# Side-chain changes in a minibinder against an ECF sigma factor

The target was the RNA polymerase sigma-24 subunit, ECF subfamily, from the Terrabacteria group.

Target sequence: MARARSGDRKAFSELVRRHQTAVYRVCYRVLGDPEDARDAVQEAFVRCFTKLGSFEGRSSFKTWMLRLAINVSLNERKARARPLPPELREPPADPSGPEDDLLRKEAAERVHRALRLLQPNHRAAVVLRDLEGMSHAEVAEVLGVPEATARSWAYRGRQRLKDLVT

Starting binder sequence: SEAIEALEKLKGVRNVKILLQLLQIYQIPYNIPTKDAYNFLKKIIERKKKNASPEDLAILERRLELMKEDIEDEEEFEEEE

Predicted structure:
């Protein structure tokens, strides 16, 4: 962390490698499109590298990257596509364990289909809260909204999903 | 009963991070009520207190706290409707 703040490209690359899978997964679930998710992750990396010296460490690096990637994508029209580093052009595999990969794949496909039916704001709140396990304060920070709004969006998204899968 | 079957599949998962990932993923497509997921996780924590590492228990307890907040939020929003 501290070395990356000073512009050490090797230290920054290690932070990227550690977090890129989780950031991409979230962006993909929120944005609903692989190309949009890759663009959002690329833009977040570029901004994080140029701004890392100003990162005060009050939030986790993951939360900070997600704020940059998702807030820009949800609130602004897409900018020109930029090339990704080769290791980011395909979503990396989740390293969480091999014994239940088939069950995880089937459940994830169902989740993806259900999430596409939500309004974008509710989808983002549900993804961050229910799938990523963030506090409502963290969700509010990522989305740039009051905490009460983040709570309401997560609740409404869950109720909508309940209706759609029954 | 699909929800019950999904939760039963999770009981065999030993890695707590994988168990939580699967529980989080399963809640949506199987329409598992937040209260049922909370009660399931609470039972898992009780079973694991004896043998799980402090780090694993902290991970599980944090998720349990988030679920409790969600239950309270759901009750509050339903009263407003």
């Amino acid at each position: 962390m501290a070395r990356a703040r000073s512009g050490d490209r090797k230290a920054f690359s290690e932070l990227v490698r550690r977090h890129q899978t989780a950031v991409y997964r979230v962006c993909y679930r929120v944005l609903g499109d692989p190309e949009d998710a890759r663009d959002a992750v690329q833009e977040a990396f570029v901004r994080c590298f140029t701004k890392l010296g100003s990162f005060e460490g009050r939030s986790s690096f993951k939360t900070w990257m997600l704020r940059l990637a998702i807030n820009v994508s949800l609130n602004e029209r897409k900018a020109r596509a930029r090339p990704l580093p080769p290791e980011l052009r395909e979503p990396p595999a989740d390293p969480s364990g091999p014994e239940d990969d088939l069950l995880r794949k089937e459940a994830a496909e169902r989740v993806h289909r259900a999430l596409r039916l939500l309004q974008p704001n509710h989808r983002a709140a549900v993804v961050l809260r229910d799938l990523e396990g963030m506090s409502h304060a963290e969700v509010a920070e990522v989305l740039g909204v009051p905490e009460a709004t983040a709570r309401s969006w997560a609740y409404r998204g869950r109720q909508r999903l309940k209706d759609l899968v029954t | 009963s699909e929800a019950i079957e999904a939760l039963e599949k999770l009981k065999g998962v030993r890695n707590v991070k994988i168990l939580l990932q699967l529980l989080q993923i399963y809640q949506i497509p199987y329409n598992i009520p937040t209260k049922d997921a909370y009660n399931f996780l609470k039972k898992i924590i009780e079973r694991k207190k004896k043998n799980a590492s402090p780090e694993d228990l902290a991970i599980l307890e944090r998720r349990l706290e988030l679920m409790k907040e969600d239950i309270e939020d759901e009750e509050e929003f339903e009263e407003e409707e």

All structures and outcomes described here were predicted by computation, and none was measured in an experiment.

## 1. Candidate p.Gln21Asn

Gln21, in the binder's second helix, only grazed target Asp94, Ser96 and Arg104. Shortening it to asparagine was computed to be neutral, and the starting design remained the running best. Asn21 made no lasting contact, suggesting that those marginal interactions had contributed little.

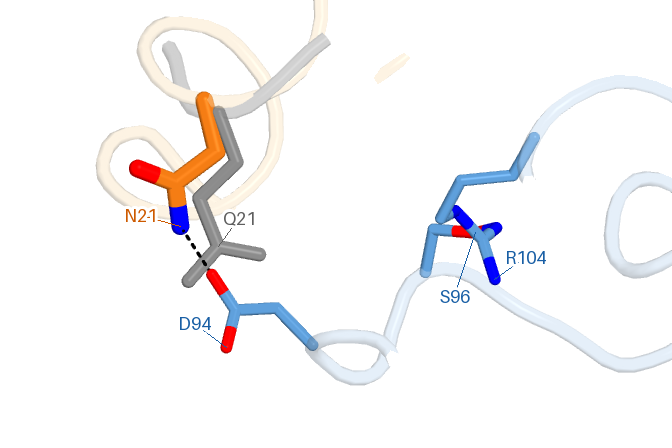
The p.Gln21Asn change, with the old side chain in gray, the new one in orange, and target Asp94, Ser96 and Arg104 in blue. These views use one predicted model apiece and draw its polar contacts as dashes; the text counts only contacts that most of the models share.

## 2. Candidate p.Asp70Glu

In the binder's fourth helix, Asp70 formed salt bridges with target Arg129 and Arg158, close to the like charge of target Asp130. Its replacement by glutamate was computed to be strongly unfavorable and was discarded. The binder could no longer be placed reliably on the target. Because the charge was preserved, the extra methylene probably moved the carboxylate out of a closely defined position between the arginines.

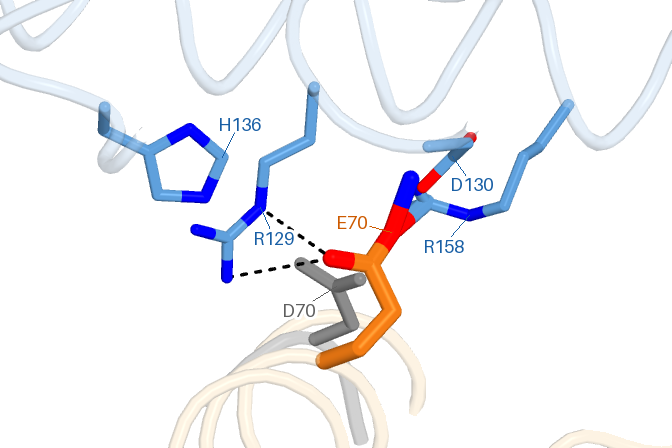
The p.Asp70Glu change among target Arg129, Asp130, His136 and Arg158.

## 3. Candidate p.Tyr26Phe, p.Leu66Tyr, p.Asp73Glu, p.Glu74Asp

Binder Tyr26 rested against target Ala107, while binder Leu66 contacted target Arg129 and Gly133, with a backbone hydrogen bond to the arginine. Binder Asp73 engaged target His136 and Arg151, and binder Glu74 engaged target Tyr155 and Arg158. Together, the changes were computed to be unfavorable, and none was kept. No dependable arrangement of the complex emerged. Altered acid lengths or the bulkier ring at position 66 may have been responsible, but their effects could not be separated.

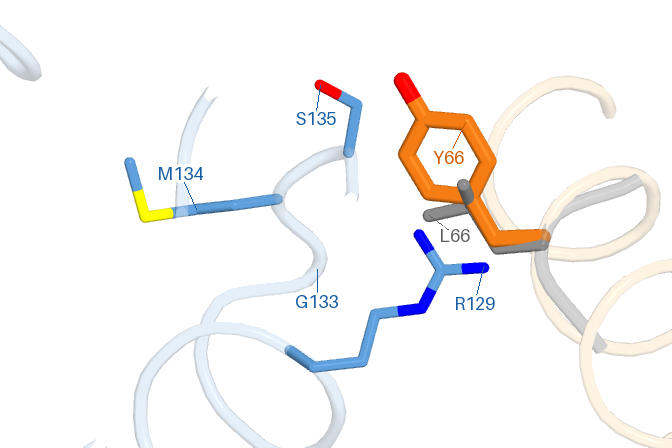
The p.Leu66Tyr change beside target Arg129, Gly133, Met134 and Ser135.

## 4. Candidate p.Asp73Ser

Binder Asp73 made a hydrogen bond to target His136 and a salt bridge with target Arg151. Serine here was computed to be unfavorable and was not adopted. The binding geometry became uncertain, plausibly because a short, neutral hydroxyl side chain could not replace the carboxylate's attraction to arginine.

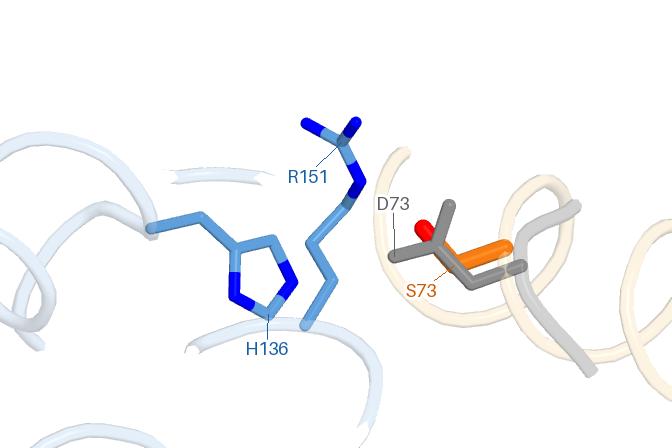
The p.Asp73Ser change with target His136 and Arg151.

## 5. Candidate p.Asn51Ser

Asn51 lay in a binder loop without persistent target contact. The change to serine was computed to be neutral, leaving the running best as it was. Ser51 was equally disengaged, which probably explained the indifference.

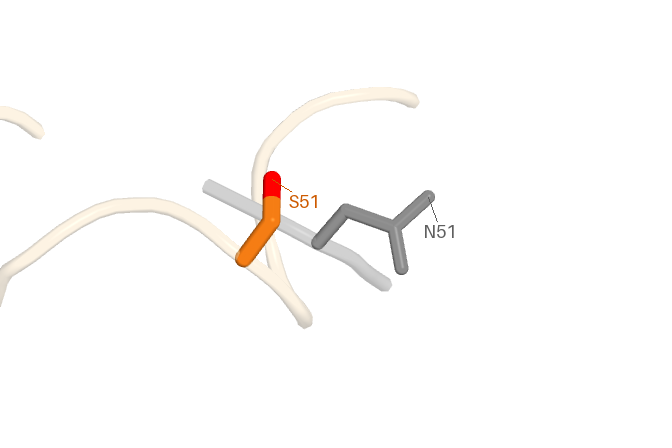
The p.Asn51Ser change, with no target residue near enough to be drawn.

## 6. Candidate p.Tyr30Gln, p.Thr34Trp, p.Leu66Thr, p.Asp70Glu

Binder Tyr30 brushed target Arg110, and Thr34, in the binder's third helix, had no regular partner. Binder Leu66 lay against target Arg129 and Gly133, and binder Asp70 bridged target Arg129 and Arg158. This combination was computed to be strongly unfavorable and was dropped. Its placement was too uncertain to assign contacts. The p.Asp70Glu change had been comparably damaging alone and could have sufficed, although the others may have contributed.

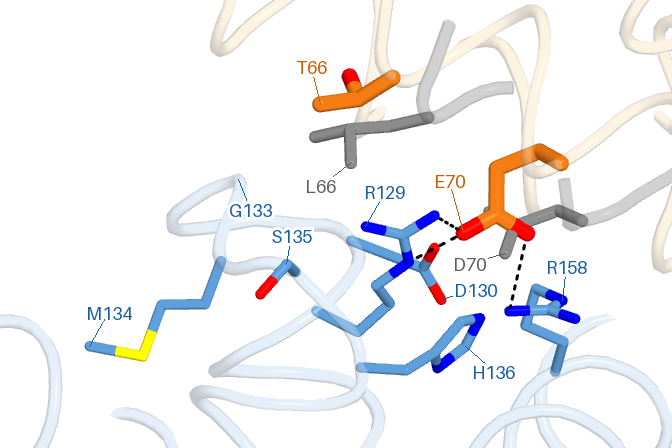
The p.Asp70Glu and p.Leu66Thr changes near target Arg129, Asp130, Gly133 and Arg158.

## 7. Candidate p.Asn31Asp, p.Arg63Leu, p.Glu69Val, p.Glu78Tyr

Binder Glu69 formed a salt bridge with target Arg129. The other binder residues made only glancing contacts: Asn31 with target Lys162 and Thr166, Arg63 with target Arg129, Asp130 and Gly133, and Glu78 with target Tyr155. Computed to be strongly unfavorable, the candidate was set aside. It gave no well-defined complex. Losing the Glu69 charge was a plausible cause, though that change was never examined alone.

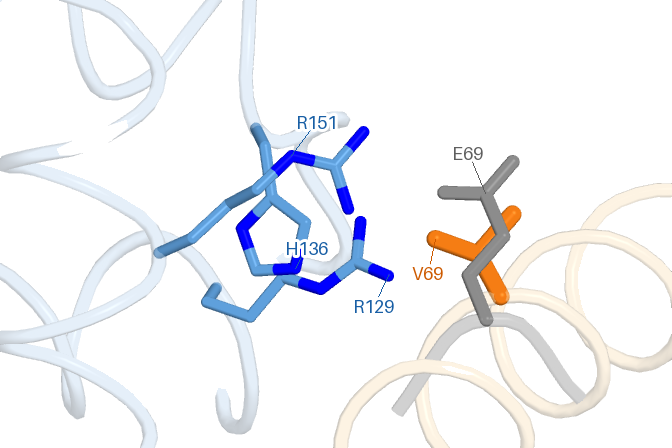
The p.Glu69Val change with target Arg129, His136 and Arg151.

## 8. Candidate p.Glu81Ser

Glu81, the binder's C-terminal residue, formed a salt bridge with target Arg156. Substituting serine was computed to make no appreciable difference, and the starting design was retained. Ser81 found no stable partner. An ion pair on a presumably mobile, solvated chain end appeared to be worth little.

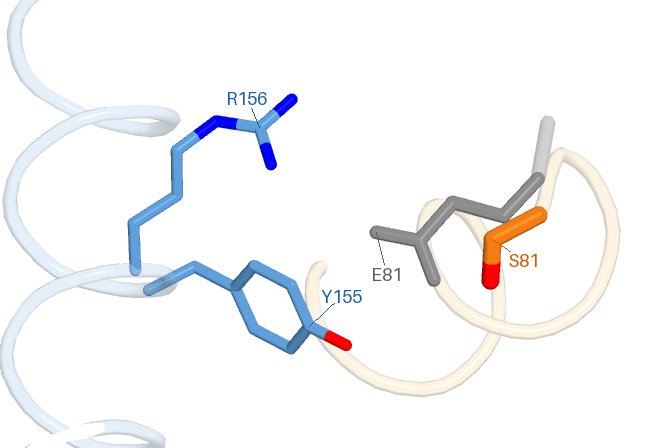
The p.Glu81Ser change beside target Tyr155 and Arg156.

## 9. Candidate p.Ile28Tyr, p.Arg62Leu, p.Asp70Phe, p.Glu78Met

Binder Ile28 sat against target Val111 and Leu161, and binder Arg62 bonded to target Glu138 and the backbone of target Gly133. Binder Asp70 paired with target Arg129 and Arg158, while binder Glu78 skimmed target Tyr155. The set was computed to be strongly unfavorable and was not carried forward. No binding mode could be assigned with confidence. Removing charged partners and introducing large rings could both have interfered, particularly at the sensitive position 70.

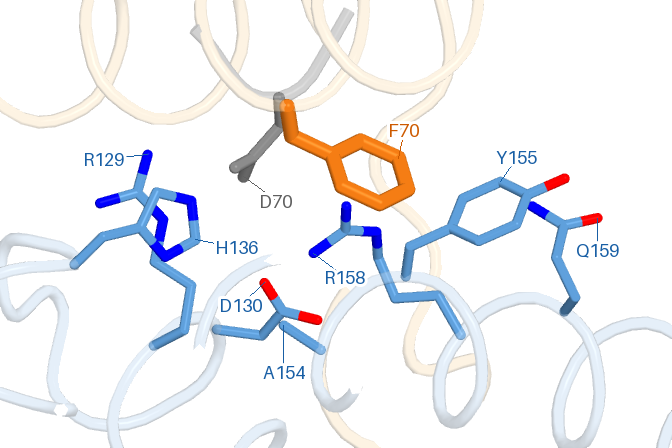
The p.Asp70Phe change, overlaid on the earlier design's pose, among target Arg129, Asp130, His136, Tyr155 and Arg158.

## 10. Candidate p.Gln24Gly

Gln24, in the binder's second helix, leaned on target Leu131. Removing its side chain was computed to be favorable, and this candidate became the running best. Gly24 made only faint contact with target Asp130 and Leu131, while binder Leu66 gained contact with target Ser135. Glycine usually costs helix stability, so the benefit may have come from relieving crowding and letting the binder settle against the target.

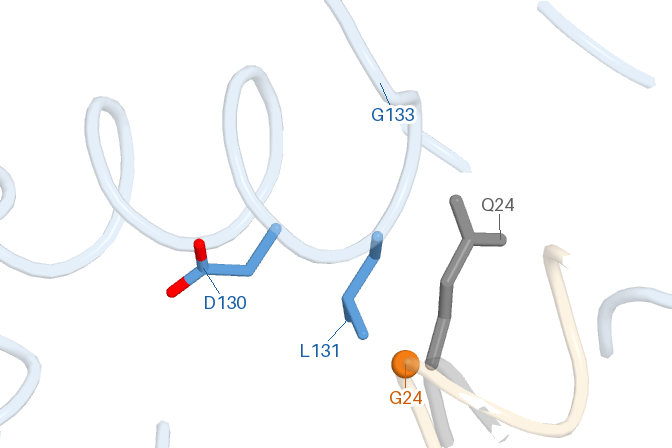
The p.Gln24Gly change near target Asp130, Leu131 and Gly133.

## 11. Candidate p.Gln27Arg, p.Pro29Leu

Further along the same binder helix, Gln27 had no consistent partner, and Pro29 contacted target Arg110 and Val111. The pair of changes was computed to be favorable and joined Gly24 in the running best.

Binder Arg27 formed a salt bridge with target Asp130, despite the nearby positive charge of target Arg158. Binder Leu29 kept the proline's partners and added target Ala107, which binder Tyr26 relinquished. Elsewhere, binder Arg63 met target Gly133, and binder Asp70 gained a hydrogen bond to target His136. Either the new ion pair or the broader nonpolar contact could have explained the gain.

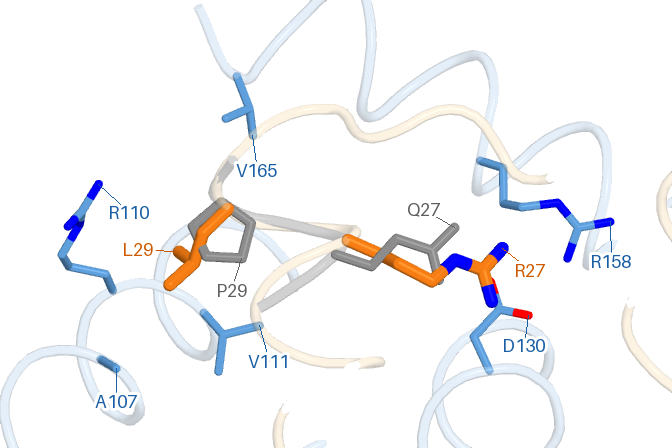
The p.Pro29Leu and p.Gln27Arg changes with target Ala107, Arg110, Val111, Asp130 and Arg158.

## 12. Candidate p.Leu22Gln, p.Arg27Tyr

In the running best, Leu22 touched target Leu103, and Arg27 paired with target Asp130. Changing both was computed to be neutral, so neither change was kept. Binder Gln22 lay against target Arg104, and binder Tyr27 against target Asp130 and Arg158. Binder Ile25 reached target Ala108, while binder Asp70 lost its bond to target His136. New packing and reduced charge repulsion may have offset the missing salt bridge.

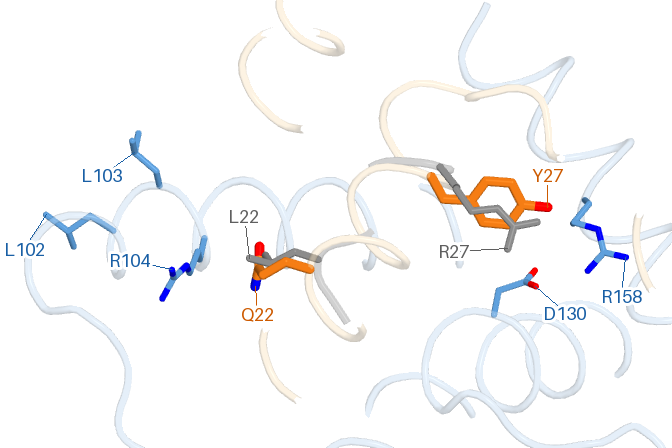
The p.Arg27Tyr and p.Leu22Gln changes with target Leu103, Arg104, Asp130 and Arg158.

## 13. Candidate p.Arg62Lys

Arg62, in the binder's fourth helix, formed a salt bridge with target Glu138. Lysine was computed to be about equivalent, and the running best stood. Lys62 only lightly contacted target Gly133 and Glu138, and the bond from binder Asp70 to target His136 again disappeared. Neither that bond nor the arginine's guanidinium group seemed essential.

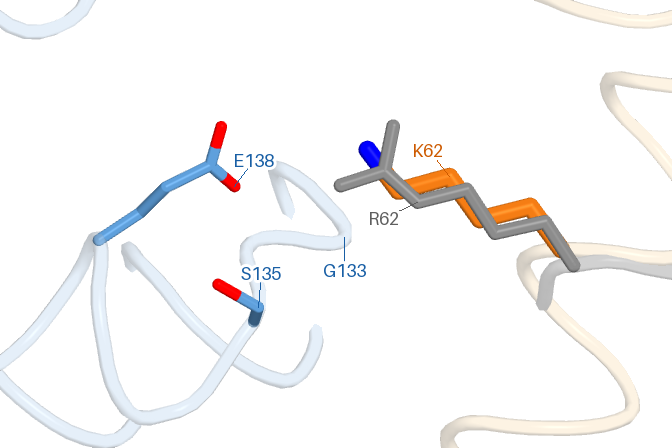
The p.Arg62Lys change near target Gly133, Ser135 and Glu138.

## 14. Candidate p.Val13Glu, p.Ile28Leu, p.Leu29Ala, p.Arg62Lys

Val13 occupied a binder loop without sustained target contact. Binder Ile28 nestled against target Val111, Leu131 and Leu161, binder Leu29 covered target Ala107, Arg110 and Val111, and binder Arg62 paired with target Glu138. The combined result was computed to be favorable, and all four changes entered the running best.

Binder Glu13 gained a salt bridge with target Arg104, while binder Leu28 and Lys62 preserved their predecessors' partners. Binder Ala29 touched target Ala107 and made a backbone hydrogen bond to target Arg110. Binder Tyr26 and Tyr30 both gained contact with that alanine, and Tyr30 also with that arginine. In exchange, binder Ile25 left target Val111, and binder Asp70 lost its bond to target His136. The added ion pair and repacking around the smaller residue 29 were plausible contributors, but neither was isolated.

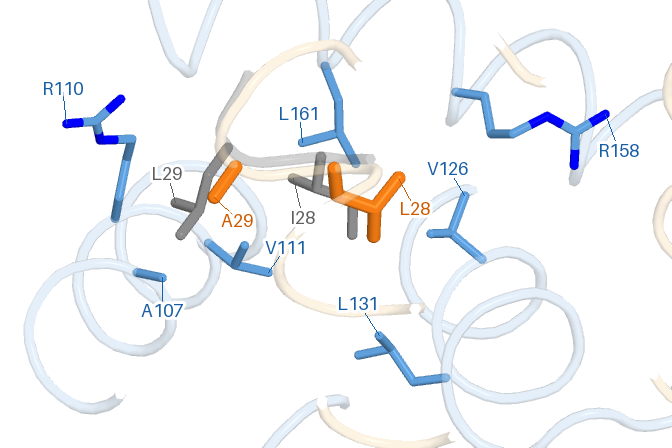
The p.Ile28Leu and p.Leu29Ala changes among target Ala107, Arg110, Val111, Leu131 and Leu161.

## 15. Candidate p.Ile18Thr, p.Arg27His, p.Asn31Gly, p.Arg47Ala

Binder Ile18 rested on target Pro98, binder Arg27 paired with target Asp130, and binder Asn31 hydrogen-bonded to the backbone of target Lys162. Binder Arg47 had no settled target partner. On balance the changes were computed to be neutral, and they were not retained.

Binder Thr18, His27 and Gly31 made only marginal contacts, Ala47 stayed disengaged, and Glu2 lost its salt bridge with target Arg110. Binder Leu66 also left target Met134. Compensation may have come from binder Leu28, which traded target Val111 for Val126 and Asp130, and from a hydrogen bond between binder Glu81 and target Tyr155.

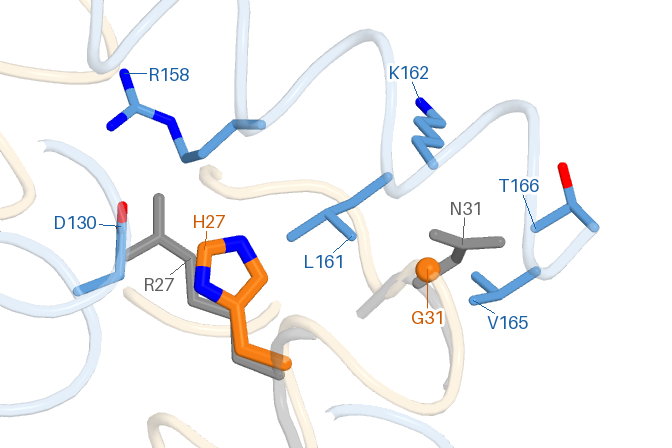
The p.Asn31Gly and p.Arg27His changes near target Asp130, Arg158, Lys162, Val165 and Thr166.

## 16. Candidate p.Glu5Met, p.Arg27Glu, p.Leu28Asp, p.Asp70Gln

Glu5, in the binder's first helix, contacted target Leu103, and binder Leu28 lay against target Val111, Leu131 and Leu161. Salt bridges joined binder Arg27 to target Asp130, and binder Asp70 to target Arg129 and Arg158. This candidate was computed to be strongly unfavorable and was rejected.

Binder Met5 scarcely reached target Leu103, while binder Glu27 paired with target Arg158. Binder Asp28 kept only target Leu161 of its nonpolar partners and brought a negative charge near target Asp130. Binder Gln70 touched target Arg158 but formed no salt bridges, and binder Gln21, Asn31 and Arg63 also lost contacts. Placing a carboxylate on a hydrophobic patch and neutralizing position 70 were the likeliest causes.

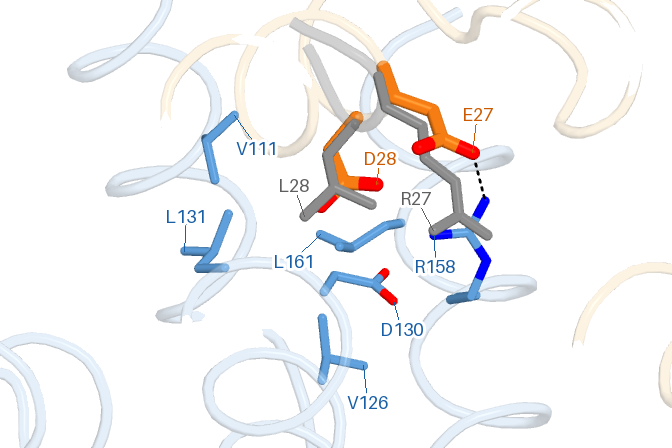
The p.Leu28Asp and p.Arg27Glu changes among target Val111, Asp130, Leu131, Arg158 and Leu161.

## The resulting design and the target's preferences

Candidate 14 was the best overall. It differed from the start by p.Val13Glu, p.Gln24Gly, p.Gln27Arg, p.Ile28Leu, p.Pro29Ala and p.Arg62Lys, and was computed to be far more favorable, with a confidently predicted interface.

Final binder sequence: SEAIEALEKLKGERNVKILLQLLGIYRLAYNIPTKDAYNFLKKIIERKKKNASPEDLAILEKRLELMKEDIEDEEEFEEEE

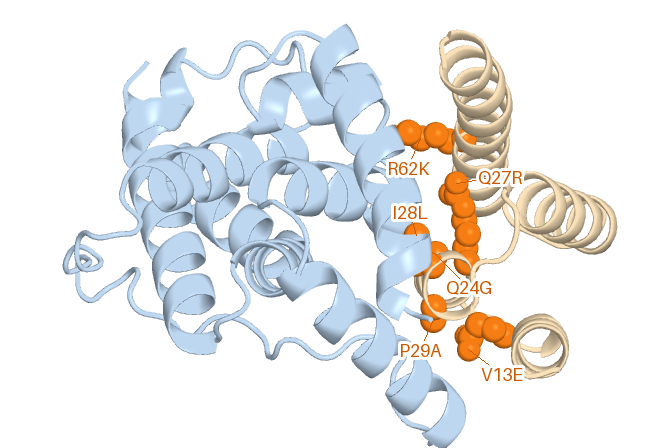
The whole final complex, with the target in pale blue, the binder in pale orange, and side chains that differ from the start as orange spheres.

The predictions favored an acidic face on the binder's fourth helix, where Glu69, Asp70, Asp73 and Glu74 met target Arg129, Arg151 and Arg158, flanked by packing from binder Leu66 and Phe77. The clearest evidence, from single changes, supported aspartate at positions 70 and 73.

On the binder's second helix, the predictions favored glycine at 24 and, on evidence from combined changes, an aliphatic leucine or isoleucine at 28 against target Val111, Leu131 and Leu161. Binder Glu13, Arg27 and Ala29 belonged to favorable combinations, although tyrosine and histidine were tolerated at 27 alongside other changes. Either arginine or lysine served at binder position 62, and positions 51 and 81 accepted serine.

The predictions argued against lengthening binder Asp70, even with its charge intact, and against replacing binder Asp73 with serine. Less directly, they disfavored removing the charge at binder position 69 or 70, placing tyrosine or threonine at 66, and introducing an acid or a bulky ring at 28.